Engineer: How does a binder grip a sheet where aromatic side chains lie among acidic and basic ones? The target is a YbjN domain-containing protein from Avibacterium: MIWRHKCEISYRSILGVKRKKEVVFMKIFNLFKTVCYRVAIATVILFGSYITSQSVYAETKTATVYTKFSDQEIINIAKEYYPKVELELLEKGLIRLTLDTGINIFIYNTREGGSLSFFSYRTEEDVTLTKINQWNQEKRFLKLYKDKDGNLFLQADLYVEAGITKEYLGTFIKTVAIFINYLFYI

The starting binder is a nanobody, numbered sequentially along its chain: QVQLQESGGGVVGPGGSLRLACAFSGRTLGLLRIAWFRQTPGEERDFVAAILWNLGITSYGDFVEGRFTITRDNAKNTVNLQMNFLKPEDTADYYCAALDIGPGGKTYKYWGQGTQVTVSS

In silico complex, binder last:
Amino acid sequence: MIWRHKCEISYRSILGVKRKKEVVFMKIFNLFKTVCYRVAIATVILFGSYITSQSVYAETKTATVYTKFSDQEIINIAKEYYPKVELELLEKGLIRLTLDTGINIFIYNTREGGSLSFFSYRTEEDVTLTKINQWNQEKRFLKLYKDKDGNLFLQADLYVEAGITKEYLGTFIKTVAIFINYLFYI
Amino acid sequence: QVQLQESGGGVVGPGGSLRLACAFSGRTLGLLRIAWFRQTPGEERDFVAAILWNLGITSYGDFVEGRFTITRDNAKNTVNLQMNFLKPEDTADYYCAALDIGPGGKTYKYWGQGTQVTVSS
Repeated sequence: MIWRHKCEISYRSILGVKRKKEVVFMKIFNLFKTVCYRVAIATVILFGSYITSQSVYAETKTATVYTKFSDQEIINIAKEYYPKVELELLEKGLIRLTLDTGINIFIYNTREGGSLSFFSYRTEEDVTLTKINQWNQEKRFLKLYKDKDGNLFLQADLYVEAGITKEYLGTFIKTVAIFINYLFYI
Repeated sequence: QVQLQESGGGVVGPGGSLRLACAFSGRTLGLLRIAWFRQTPGEERDFVAAILWNLGITSYGDFVEGRFTITRDNAKNTVNLQMNFLKPEDTADYYCAALDIGPGGKTYKYWGQGTQVTVSS
């Protein structure tokens, strides 16, 4: 009972590859049997790349899920996953990420990190609404728009309240920054 | 250059409500963050609330605890601060300020004159 509860919590992370073990070393595994202990410690599985057609599932990996992030947590994660960028907390809830290309990306942290907006903008762009609409039909993951003052925005949003991992956020930050940098000049 | 003018301050009893307004002009391009700060004599300014004008995204100081709401009126170029359940410790001068985050500054460069809020028993 207790073992199943803890194991289910520990394996929520899903790996893209499943791994099956072969029996050739089953005797060795039986010597190290500590059923709940194995799961609780997450140490044992492993021999075996004896790899065959396999499922890899949460054999040792647990993933903590977060429904919000503080400004400092976002900065730390961004530095871990994209060390070349410069990060600055401009004020509570507003982080500037500066690429080595000089492009600024702003991260707006709302609801104590429950949702995030990633955006960049230009003030000297003469782009028609027709062109903007065509761009949005052709491109994915970002939206392009003019505000009422004529600024051209490139934006992505991330809903965090349903729960994401630190790895998801770090990868998302890097990916969005790369997309914004690549698509900044239309 | 951004010009800011606050209004709506006054005297109210504990548990009362006030609505502050900040009218701004002069801004045409860029990314404008408009914020309310408050200050009591001899203390640092406290962050109350902010709105990113272009996107409408809001943030609040921790002491607000759901009592205040910042909103924008795009047609009037105004930002409003609805303050409910006011406490004596909310007594302060309230300032509207603006930051153009485009140049990367983190210092609010444009400030209004302030409006006094007094919560008295």

Analyst: It has to cover greasy surface while accommodating the charges nearby. Every structure and outcome here is a computer prediction, not a measurement.

Engineer: The binder's Leu29, in CDR1, rests against the target's Thr123 and Gly150. Does L29D help, hurt or do nothing?

Analyst: It hurts predicted binding badly. No reliable pose emerges, possibly because the new carboxylate repels the target's nearby Asp149.

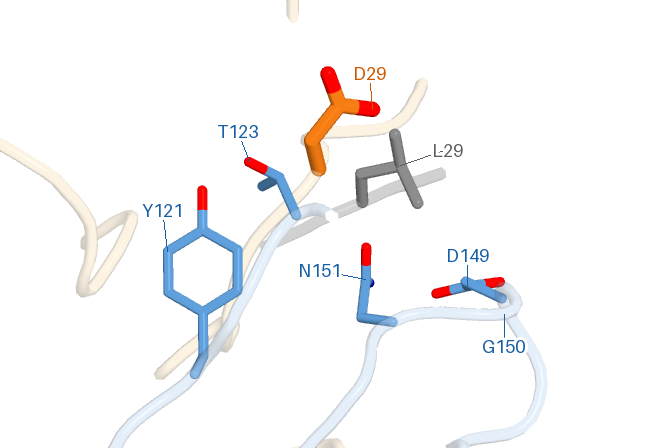
L29D near target Thr123, Asp149 and Gly150, with the old side chain gray, the new one orange and target residues blue. Here and below, any dashes link polar atoms that lie close in one sampled model; the description keeps to bonds found in a majority of the models.

Engineer: Ile57, in CDR2, touches the target's Tyr108. With I57Y, would the complex be more or less stable?

Analyst: Much more stable in the model, so this becomes the current lead. Tyrosine packs against target Tyr108, Ser117 and Phe119 and hydrogen-bonds to Ser117 and Gln155. A longer side chain with a polar tip seems to suit this mixed patch.

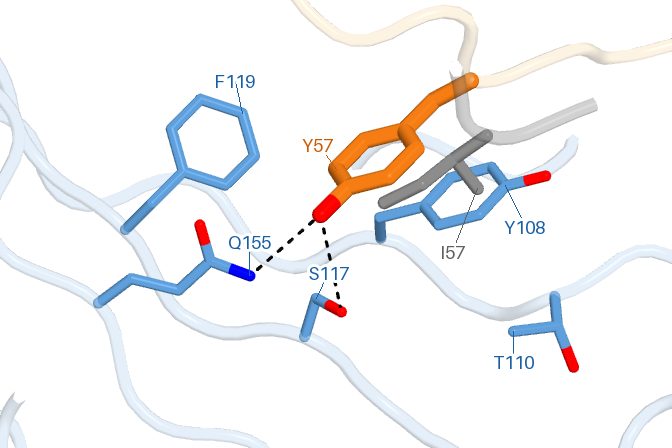
I57Y with target Tyr108, Ser117, Phe119 and Gln155.

Engineer: Does Y57N, replacing that ring and its hydrogen bonds, tighten or loosen the complex?

Analyst: It loosens the modelled complex greatly. The pose shifts, and asparagine hydrogen-bonds to target Glu91 and the Lys92 backbone while still touching Tyr108. It is probably too short to reach Ser117 and Phe119. We keep tyrosine.

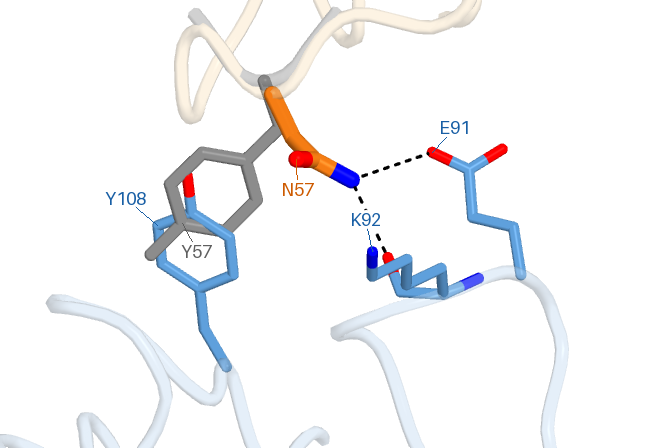
Y57N near target Glu91, Lys92 and Tyr108, with the old binder laid onto the new pose.

Engineer: In the current lead, Leu29 touches target Thr123 and Asp149. If I order the L29M mutant, should I expect better or worse binding?

Analyst: About the same is predicted, so leucine stays. Methionine makes no lasting contact, and the binder's Arg27 loses its salt bridge to target Asp149. Leucine's packing apparently contributes little.

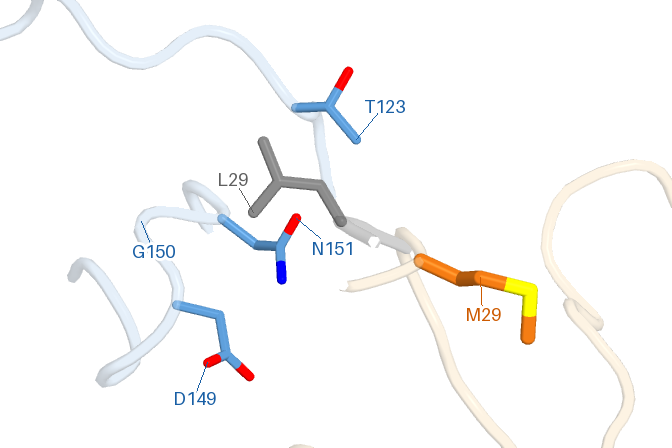
L29M near target Thr123 and Asp149.

Engineer: How do L29R and R33Y together affect the bound state? Leu29 has those same contacts, and Arg33, also in CDR1, forms a salt bridge with target Glu91.

Analyst: The predicted bound state is stabilised, and both swaps enter the current lead. Arg29 hydrogen-bonds to the target backbone at Thr123, Asp149 and Gly150, while Tyr33 packs against Glu91 and Leu94. Arginine's donors plausibly suit that acidic loop, and the ring covers nonpolar surface, but neither swap can be credited alone.

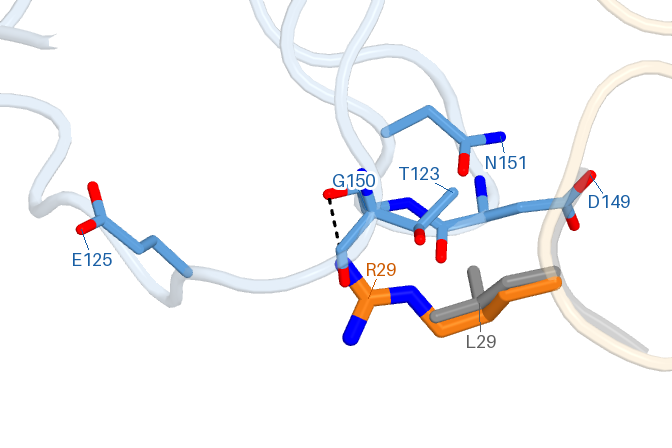
L29R with target Thr123, Asp149 and Gly150.

Engineer: Gly105, in CDR3, only grazes target Arg96. How do you rate G105N?

Analyst: Neutral in the prediction, and it isn't kept. Asn105 hydrogen-bonds to Arg96 through its backbone, which needs no particular side chain.

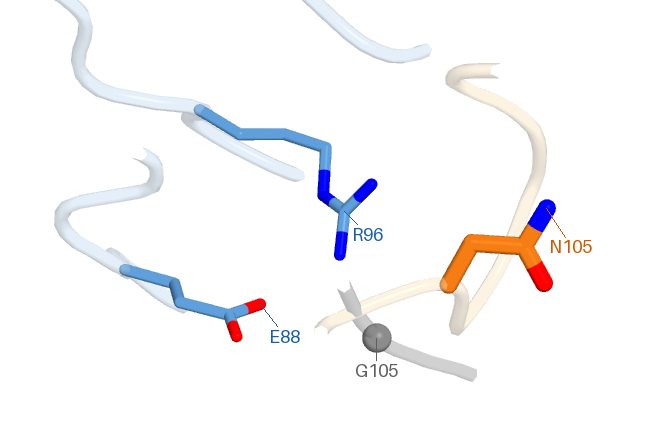
G105N near target Glu88 and Arg96.

Engineer: Gly102, in the same loop, has no consistent target contact. Would G102E make the complex more or less stable?

Analyst: Less stable, as computed, so glycine stays. Glutamate only brushes target Asn104, while the binder's Leu31 loses its packing against target Phe106 and Tyr121. The side chain may disturb how neighbouring loops settle.

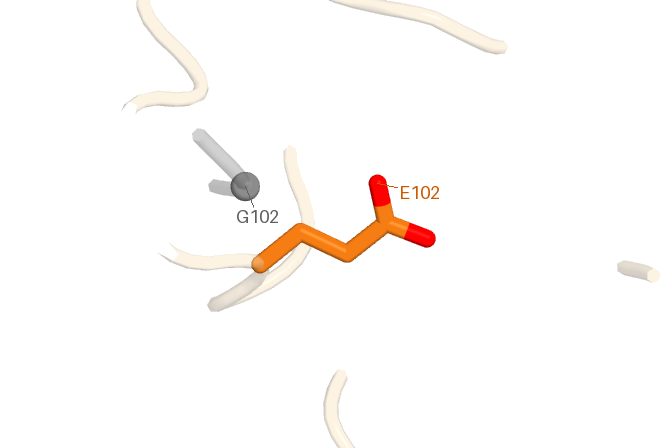
G102E, with no target residue close enough to draw.

Engineer: Leu52, in CDR2, lies against target Phe119. Does L52F tighten or loosen things?

Analyst: Neither; the modelled complex is about as tight, and we keep leucine. The ring adds contact with target Leu94, but leucine may already supply enough nonpolar surface.

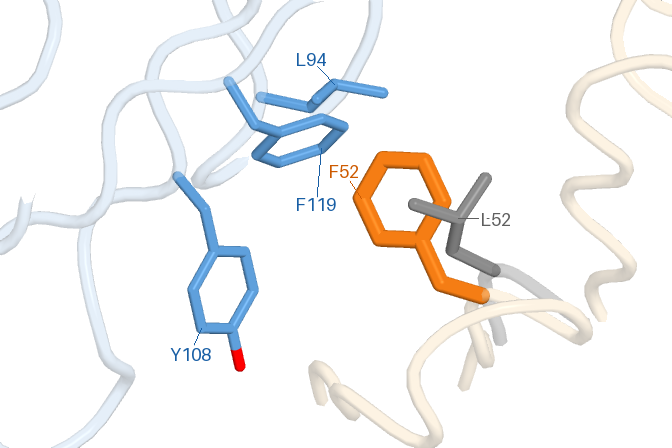
L52F with target Leu94, Tyr108 and Phe119.

Engineer: Suppose I order G102E with K106R. In CDR3, Gly102 has no stable partner, and Lys106 skims target Glu88 and Leu90. Better or worse than the current lead?

Analyst: Predicted binding is worse, so neither is kept. Arg106 forms a salt bridge with Glu88, but binder Leu31 loses the same aromatic contacts as with G102E alone. The glutamate is the likely liability, and arginine doesn't rescue it.

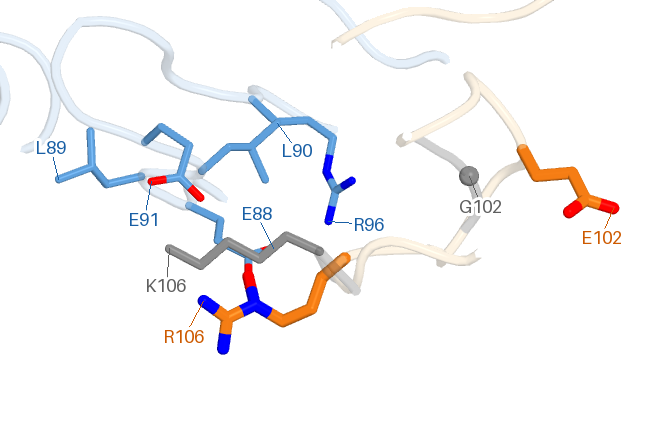
K106R and G102E, with target Glu88, Leu90 and Arg96.

Engineer: The binder's Tyr33 packs against target Glu91 and Leu94. What does Y33K do to the bound state?

Analyst: The model has it strongly destabilised, so tyrosine stays. Lysine makes a salt bridge with Glu91 but gives up Leu94, and binder Leu55 and Tyr57 lose contact with target Tyr145 and Phe119, respectively. An ion pair seems a poor exchange for the ring's packing.

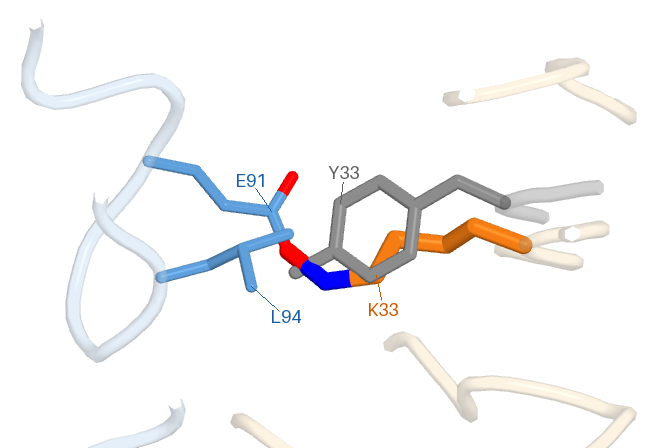
Y33K with target Glu91 and Leu94.

Engineer: Binder Arg29 hydrogen-bonds to the target backbone at Thr123, Asp149 and Gly150, and Gly30's backbone bonds to target Asn151. Do R29F and G30D together help or hurt?

Analyst: They hurt predicted binding severely and are dropped. Phe29 retains only packing against Thr123, Asp30 hardly touches the target, and all those hydrogen bonds vanish. Lost donors, crowding or the added negative charge could each be responsible.

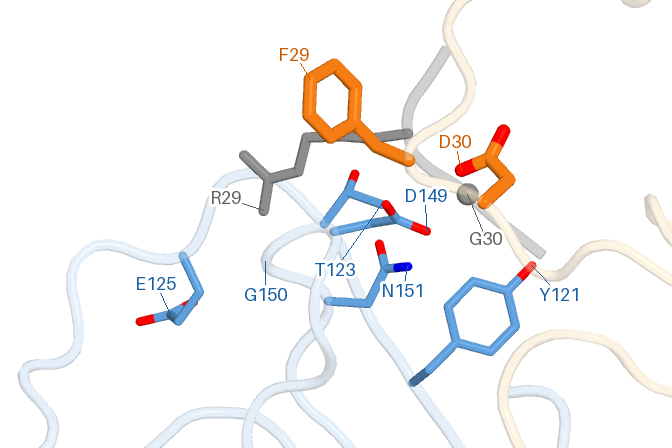
R29F and G30D near target Thr123, Asp149, Gly150 and Asn151.

Engineer: Binder Tyr57 now contacts target Tyr108, Ser117 and Phe119 and hydrogen-bonds to Gln155. More or less stable with Y57R?

Analyst: More stable by prediction, making this mutant the current lead. Arginine packs against Tyr108 and bonds to it through the backbone, hydrogen-bonds to Ser117 and forms a salt bridge with target Asp157. Like tyrosine it has reach, and the complementary charge probably adds to that.

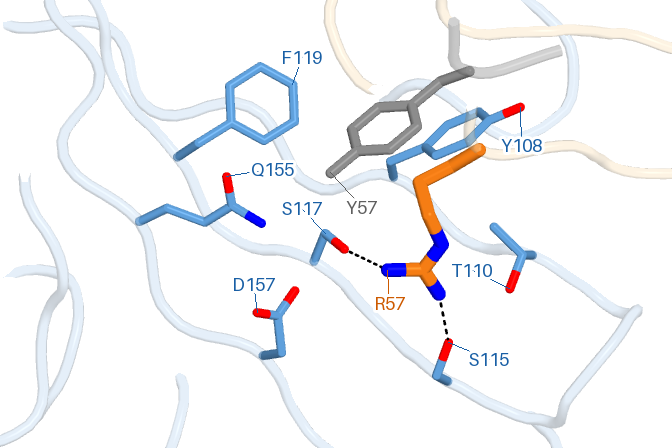
Y57R with target Tyr108, Ser117 and Asp157.

Engineer: Ser59, in CDR2, sits against target Thr110. Does S59T tighten or loosen the complex?

Analyst: The computed complex holds about as well, so serine stays. Threonine touches target Lys92 and hydrogen-bonds to Tyr108 and the Asn109 backbone. Why these contacts bring no gain is unclear.

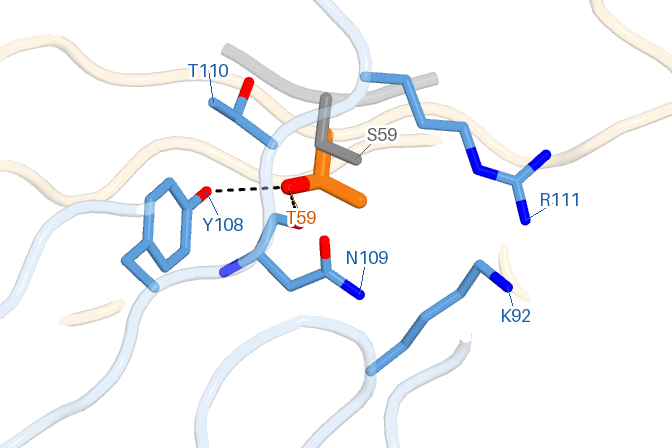
S59T with target Lys92, Tyr108 and Asn109.

Engineer: Binder Gly30 has that backbone bond to target Asn151. Would a G30S mutant bind better or worse?

Analyst: Far worse, the model predicts, and we keep glycine. The bond disappears, and serine merely grazes target Tyr121. Since the mutant carrying Asp30 also lost it, this spot may need glycine's small size or backbone freedom.

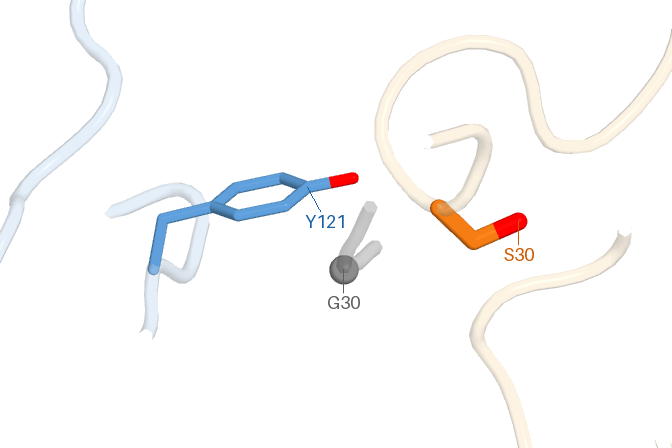
G30S near target Tyr121, with the old binder laid onto the new pose.

Engineer: Binder Tyr33 now contacts target Glu91, Leu94 and Tyr108 and hydrogen-bonds to the Lys92 backbone. How would you characterise Y33E?

Analyst: It sharply destabilises the predicted bound state and isn't kept. The model finds no dependable pose. Losing the ring probably costs packing, as with lysine, and glutamate may also repel Glu91.

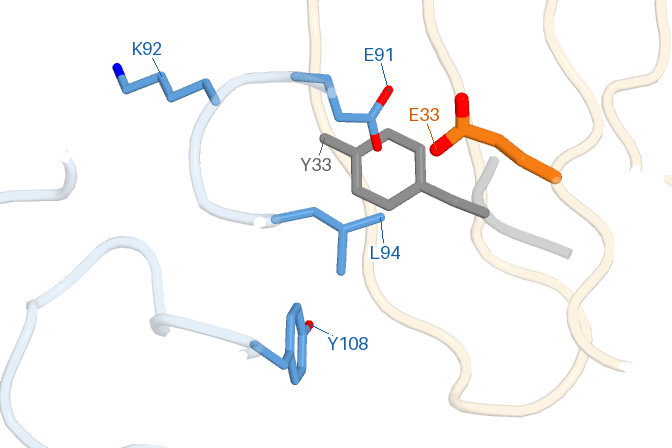
Y33E near target Glu91, Lys92, Leu94 and Tyr108.

Engineer: Thr58, in CDR2, only brushes target Tyr108 and Thr110. How does T58V rate?

Analyst: Predicted neutral, so threonine stays. The similarly shaped valine makes the same glancing contacts, suggesting that the hydroxyl matters little.

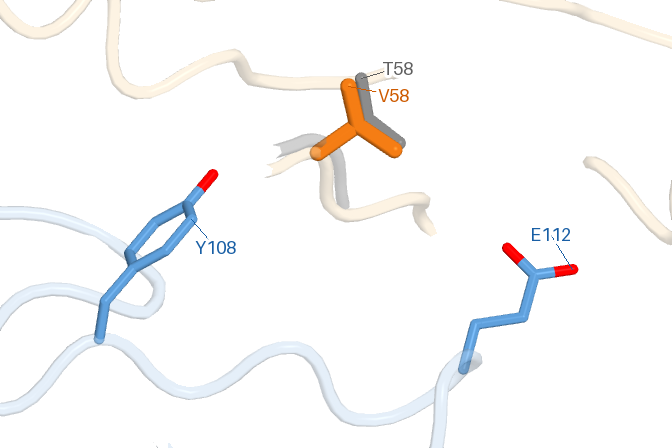
T58V near target Tyr108 and Glu112.

Engineer: Which design comes out best overall?

Analyst: The one carrying L29R, R33Y and I57R, with a confidently modelled interface and far better predicted binding than the start: QVQLQESGGGVVGPGGSLRLACAFSGRTRGLLYIAWFRQTPGEERDFVAAILWNLGRTSYGDFVEGRFTITRDNAKNTVNLQMNFLKPEDTADYYCAALDIGPGGKTYKYWGQGTQVTVSS

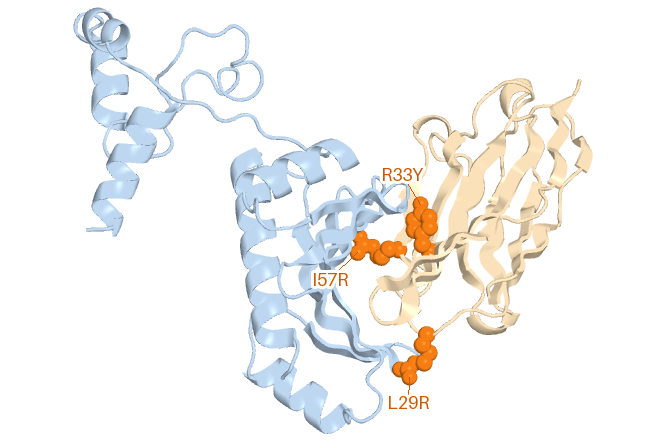
The final complex, with the target pale blue, the binder pale orange and side chains that differ from the start as orange spheres.

Engineer: So what does this target want from a binder?

Analyst: The predictions favor a nonpolar core, with binder Leu31, Leu52 and Leu55 covering target Phe119 and its aromatic neighbours, though only Leu52 is varied here. Position 57 does best with a long, polar-tipped side chain, especially arginine reaching target Asp157. Tyrosine at 33, over target Glu91 and Leu94, works paired with arginine at 29, which bonds to the target's Asp149 loop and, in the final model, to Glu125.

They also favor keeping glycine at binder positions 30 and 102, and avoiding acids at 29, 33 and 102, lysine at 33 and a short polar residue at 57. Extra contacts alone, as at 52 and 59, bring no predicted gain.